A binder for this site on the EthD domain-containing protein from Sordariomycetes had to reconcile two kinds of chemistry. Methionine, leucine, valine and proline offered nonpolar surface to bury, while neighbouring serines and charged residues needed polar partners or access to water.

Target sequence: MAYTVVMLVYRNPKMTPGQFKDHYENKHIPLMKKLLGASFPLSHSRRYILRSDADGHTATVLAGTQVDFEFDCVSELKFESEAGFHSMSTLLSSAENSEAVGEDCMAFMDPGKTKMVVLGEVNTTSG

Starting minibinder: GKKYRDRIKAELNEKGLVTKVDMVLFGEEGVIMLSAEMKDVPVEDLQPPEIQITTKDRIVKLKLGDDAKIKRKGNELTIHQSVELLN

A model of the two together, with the target as the first chain:
Amino acid sequence: MAYTVVMLVYRNPKMTPGQFKDHYENKHIPLMKKLLGASFPLSHSRRYILRSDADGHTATVLAGTQVDFEFDCVSELKFESEAGFHSMSTLLSSAENSEAVGEDCMAFMDPGKTKMVVLGEVNTTSG
Amino acid sequence: GKKYRDRIKAELNEKGLVTKVDMVLFGEEGVIMLSAEMKDVPVEDLQPPEIQITTKDRIVKLKLGDDAKIKRKGNELTIHQSVELLN
């Protein structure tokens, strides 16, 4: 039974969207692959909000307001089972790994705003 | 309670009092991520045996482990340690 976690990842307020993306892709993901090995998720997708290059870094909002889209990335972690998620979480929380993981997370994301939730049934209809 | 590990980061004002706390704490069953504004709290209130962090959404009570590694860099204090969630 698949186990899917969605994250609304907010960037560290000291970073631009570009710096956030660069860190996530080039520092965070490689670190997670190194530390987790076989416990790495089946997939970890990152869907970055498209933002203007101007100083406000505003999103192109099709419905809602800018405040509704202050997160910078919608990430999805897929596991073969809930046990797979716990295996990953156990490795990240180990005395060996937790310092590096914590340091890396605080470098690029905002812990006060970032949200994580387990998805229920996932259905897809294609055209 | 559930056990977590890693980092609590405190921002200090010019008097050395805590004005903000960020947490990223990993546990077997999940992760605690939060930020809280503090009302000029003494640093010693972030030390054993336990702390309580109040945000607008929740109250988090933590029993602090004895394994703390503390680093101060300017107006930041970083505490790396184990904790137990009490609520």

All structures and effects on binding were computed, and none was measured. Each variant carried mutations in the parent, meaning the best binder up to that point.

## Variant 1: position 26

Isoleucine in place of Phe26 was predicted to be harmless but brought no gain. Both side chains lay against target Leu92, Ser93 and Val101, suggesting that this helical patch did not require an aromatic ring. Phenylalanine was retained.

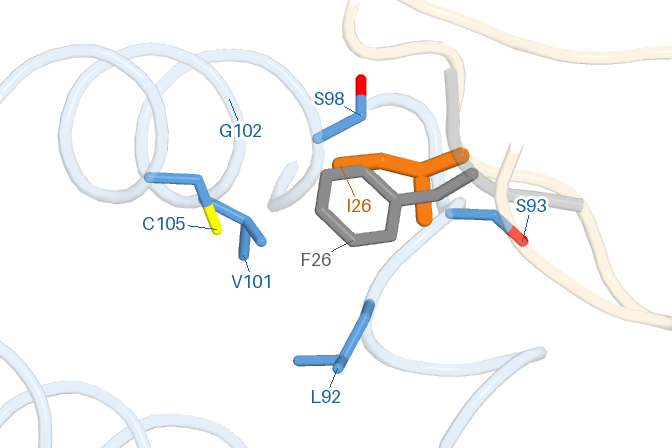
Isoleucine (orange) in place of binder Phe26 (gray), with target residues including Leu92, Ser93 and Val101 in blue. Throughout, dashed lines are the polar contacts of just the one model drawn; the text follows the consensus of the predictions, so the two can differ.

## Variant 2: positions 22 and 26

With proline in place of Asp22 and asparagine in place of Phe26, the design was predicted to bind far worse and was discarded. It could not be placed reliably on the target. Proline may have distorted the binder's second strand, or asparagine may have been too polar for target Leu92 and Val101.

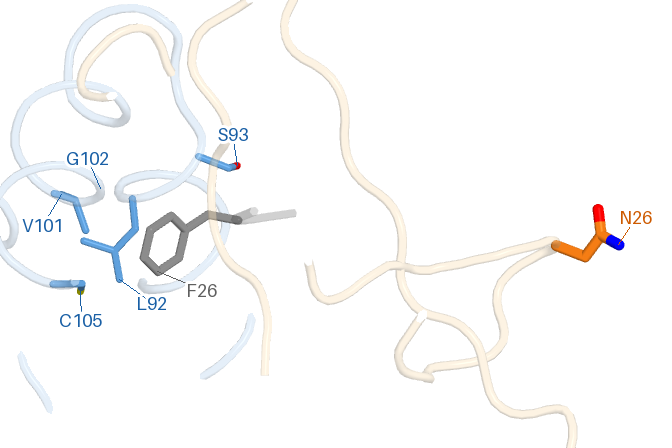
Asparagine in place of Phe26, overlaid on the parent's pose beside target Leu92, Ser93 and Val101.

## Variant 3: positions 8 and 24

A variant with leucine in place of Ile8 and methionine in place of Val24 far outperformed the parent in silico and replaced it. On the second strand, methionine kept valine's contacts with target Met106 and Pro111 and also reached Cys105. Neither residue at position 8 engaged the target consistently, so methionine's longer nonpolar side chain was the likelier cause, although it was not tested alone.

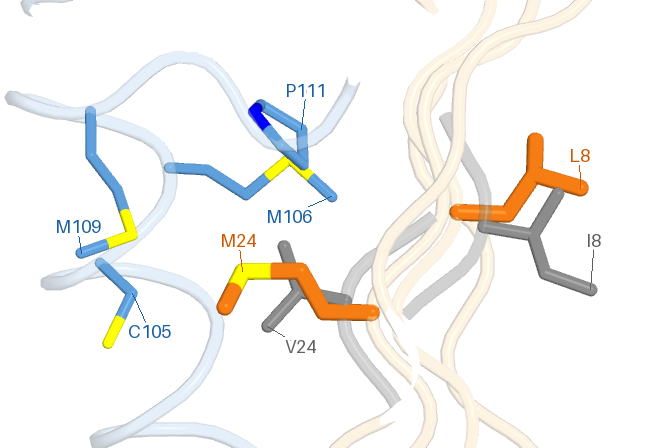
Methionine in place of Val24 and leucine in place of Ile8, with target Cys105, Met106 and Pro111.

## Variant 4: positions 7 and 18

Tyrosine in place of Arg7, with proline in place of Val18, left predicted binding about the same, and neither was kept. On the first strand, tyrosine covered target Gly102, Glu103 and Met106, as arginine had, and added Glu99. Position 18 made no lasting contact in either form.

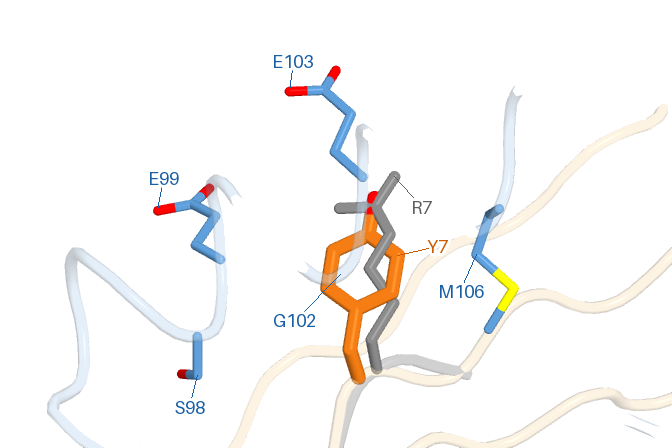
Tyrosine in place of Arg7, near target Glu99, Gly102, Glu103 and Met106.

## Variant 5: positions 9 and 33

Together, tyrosine in place of Lys9 and glycine in place of Met33 were predicted to be very harmful and were dropped. Tyrosine preserved the contact with target Met106. Glycine, however, removed a third-strand side chain that had rested on target Pro111, Thr114 and Met116, and the backbone hydrogen bond from binder Leu34 to target Pro111 disappeared. This lost packing probably contributed.

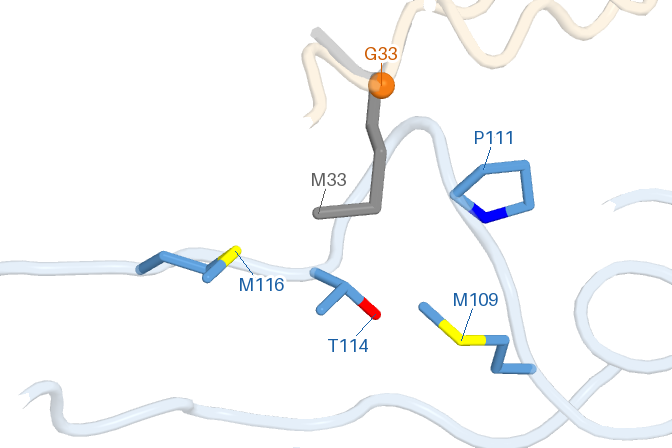
Glycine in place of Met33, with target Met109, Pro111, Thr114 and Met116.

## Variant 6: position 26

Leucine in place of Phe26 roughly matched the parent in silico and was not adopted. It kept target Ser93 and Val101 as partners and exchanged Gly102 for Ser98. Like isoleucine, it appeared to supply enough nonpolar bulk.

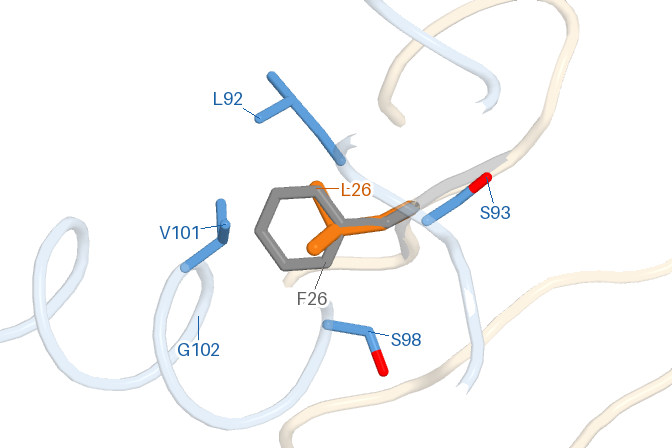
Leucine in place of Phe26, beside target Ser93, Ser98 and Val101.

## Variant 7: position 29

Tyrosine in place of Glu29 was predicted to be neutral, so the parent stood. This loop glutamate had only grazed target Phe85, His86 and Ser89. Tyrosine settled against His86, but the closer contact brought no evident benefit.

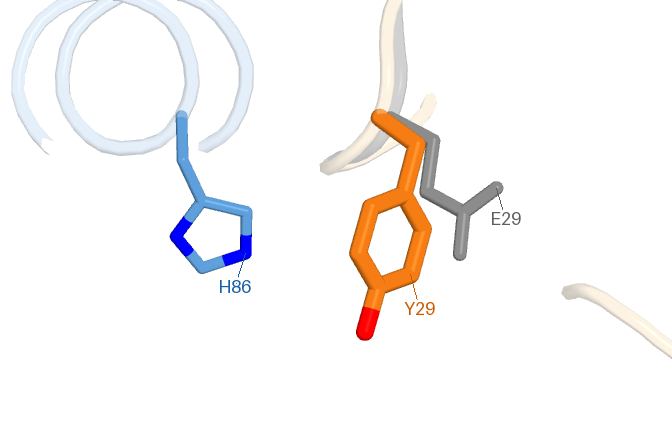
Tyrosine in place of Glu29, next to target His86.

## Variant 8: position 31

With tryptophan in place of Val31, the design underperformed in silico and was set aside. From the third strand, valine had lightly touched target Met116, whereas tryptophan pressed against both Met116 and Leu92. The bulky ring may have shifted the binder, since its Arg5 lost a hydrogen bond to target Ser98.

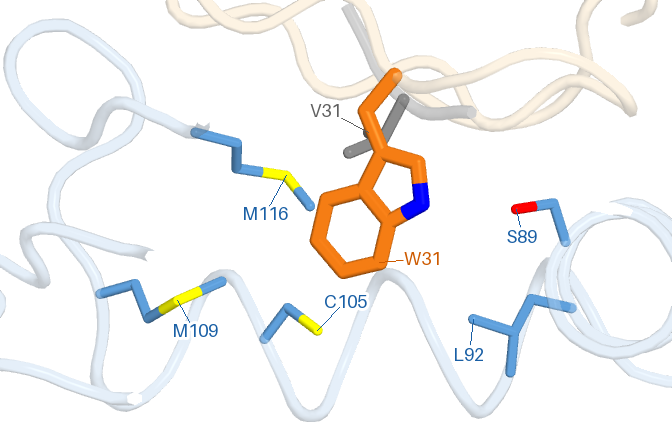
Tryptophan in place of Val31, with target Leu92, Met109 and Met116.

## Variant 9: positions 22 and 23

Alanine in place of both Asp22 and Met23 gave a design predicted to bind far worse, which was rejected. Position 22 largely withdrew from target Met106 and Pro111, and binder Ser35 lost its hydrogen bond to the target Gly112 backbone. Position 23 was marginal to the interface before and after, so any role for its methionine may have lain in supporting the binder's fold.

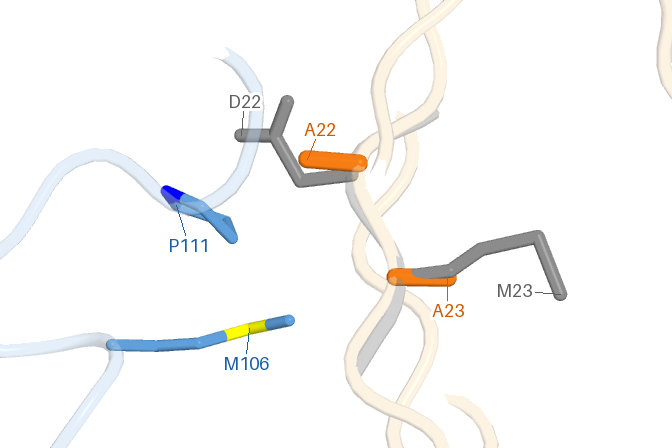
Alanine in place of Asp22 and Met23, near target Met106 and Pro111.

## Variant 10: position 7

Serine in place of Arg7 was predicted to be helpful, and this variant became the parent. Arginine had lain across target Gly102, Glu103 and Met106, whereas serine only skimmed that helix. Meanwhile, binder Phe26 gained contacts with target Leu92 and Ser98, and binder Lys69 with target Glu99. The benefit may have come from this resettling, although hydrogen bonds were lost elsewhere.

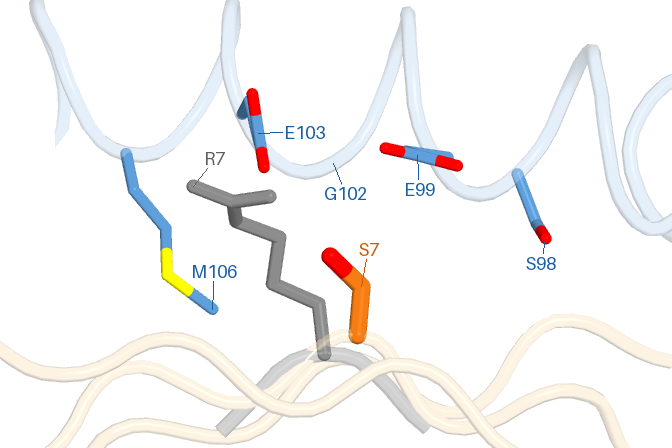
Serine in place of Arg7, with target Glu99, Gly102, Glu103 and Met106.

## Variant 11: positions 28 and 76

Glutamine in place of both Glu28 and Glu76 made little difference to predicted binding and was not carried forward. Position 28 kept its backbone hydrogen bond to target His86. Position 76 gave up a salt bridge to target Lys14, but binder Glu11 formed one instead, perhaps compensating.

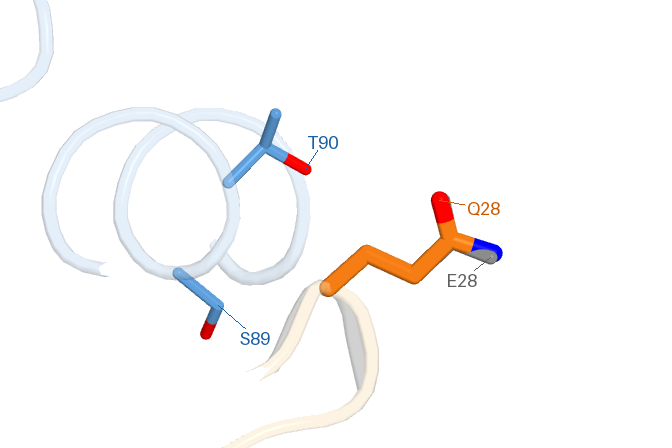
Glutamine in place of Glu28, beside target Ser89 and Thr90.

## Variant 12: positions 22 and 69

Isoleucine in place of Asp22 and tyrosine in place of Lys69 were jointly predicted to be harmless, without displacing the parent. Isoleucine stayed against target Pro111 and removed a negative charge near target Asp110. Tyrosine still touched target Glu99 but could not form lysine's salt bridge. These effects may have been small or may have cancelled.

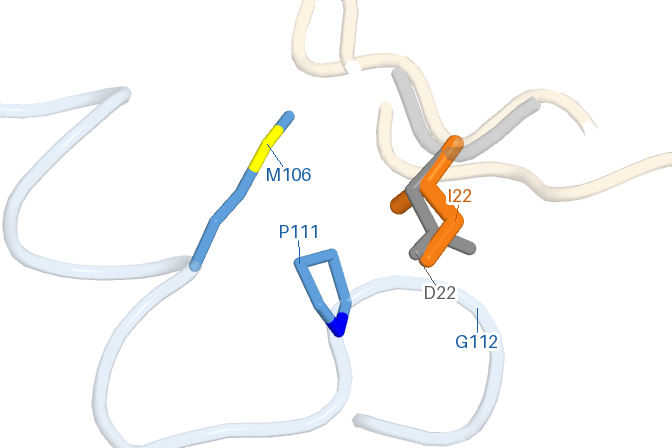
Isoleucine in place of Asp22, with target Met106, Pro111 and Gly112.

## Variant 13: positions 7 and 22

Tyrosine in place of Ser7, with serine in place of Asp22, performed like the parent in silico, and neither was adopted. Tyrosine spread over target Glu99, Gly102, Glu103 and Met106, while position 22 kept target Met106 but lost Pro111. Tolerance of the ring argued against a simple need for a small residue at position 7.

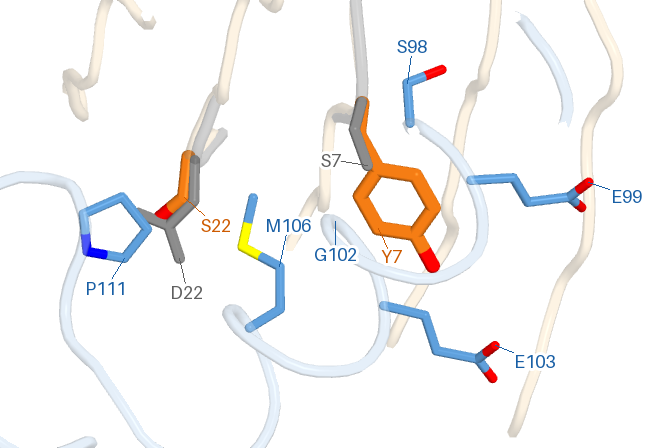
Tyrosine in place of Ser7 and serine in place of Asp22, with target Glu99, Glu103, Met106 and Pro111.

## Variant 14: position 28

Lysine in place of Glu28 was predicted to be neutral, and glutamate stayed. This loop residue's hydrogen bond to target His86 came from its backbone and persisted, which probably explained why charge reversal mattered so little.

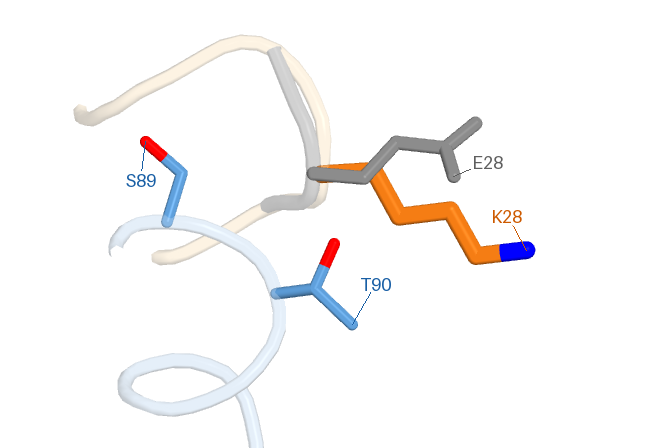
Lysine in place of Glu28, near target Ser89 and Thr90.

## Variant 15: positions 31 and 80

With methionine in place of both Val31 and His80, the design was predicted to bind worse and was discarded. Position 31 lost its hold on target Met116. On the seventh strand, Met80 lay against target Ser98 and Glu99 but lacked histidine's hydrogen bond to Glu103. Either mutation could have been responsible.

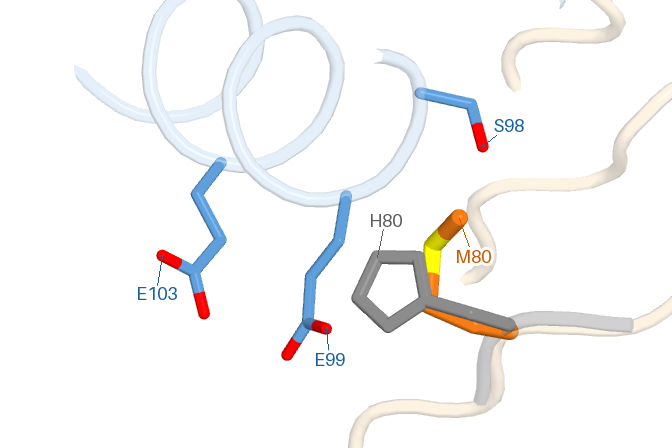
Methionine in place of His80, beside target Ser98, Glu99 and Glu103.

## Variant 16: position 80

Asparagine in place of His80 was predicted to be harmless, but offered no advantage and was not kept. It remained against target Glu99 while losing the hydrogen bond to Glu103. That bond therefore seemed dispensable, and its loss alone was unlikely to explain the preceding result.

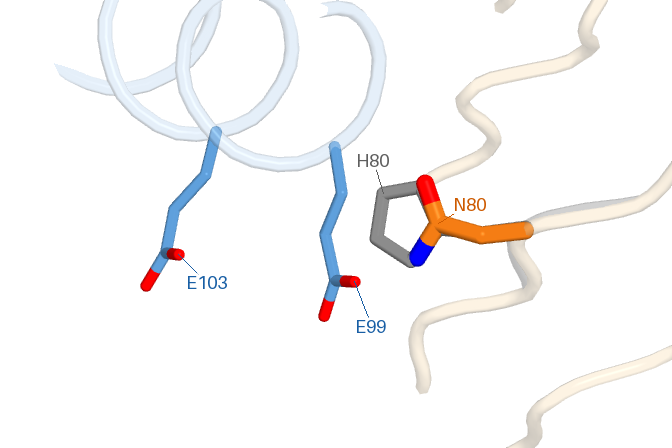
Asparagine in place of His80, with target Glu99 and Glu103.

## The resulting design and its interface

Variant 10 was the best overall and was predicted to bind far better than the starting design. It carried serine in place of Arg7, leucine in place of Ile8 and methionine in place of Val24.

Final sequence: GKKYRDSLKAELNEKGLVTKVDMMLFGEEGVIMLSAEMKDVPVEDLQPPEIQITTKDRIVKLKLGDDAKIKRKGNELTIHQSVELLN

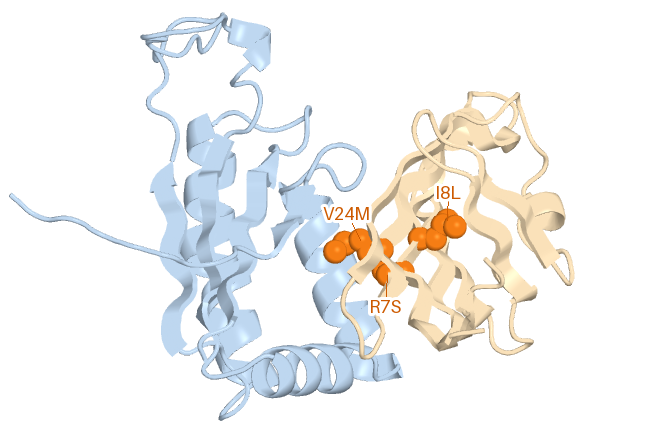
The final complex, with the target in pale blue, the binder in pale orange and side chains differing from the start as orange spheres.

The predictions favored a nonpolar core on the binder's second and third strands. This comprised Met24 against target Cys105 and Met106, phenylalanine, leucine or isoleucine at position 26 against target Ser93 and Val101, a compact Val31 against target Met116, and Met33 across target Pro111, Thr114 and Met116.

Around this core, binder Lys69 and Lys71 paired with the target's acidic Glu99 and Glu103 patch, and a binder glutamate paired with target Lys14, although individual polar contacts appeared replaceable. Serine was preferred to arginine at binder position 7. Position 28 bound through its backbone and accepted either charge, while positions 22, 29 and 80 tolerated some variety.

The predictions disfavored tryptophan at position 31. Evidence from paired mutations also counselled, less certainly, against methionine at 31, glycine at 33, asparagine at 26, proline at 22, and trimming both 22 and 23 to alanine.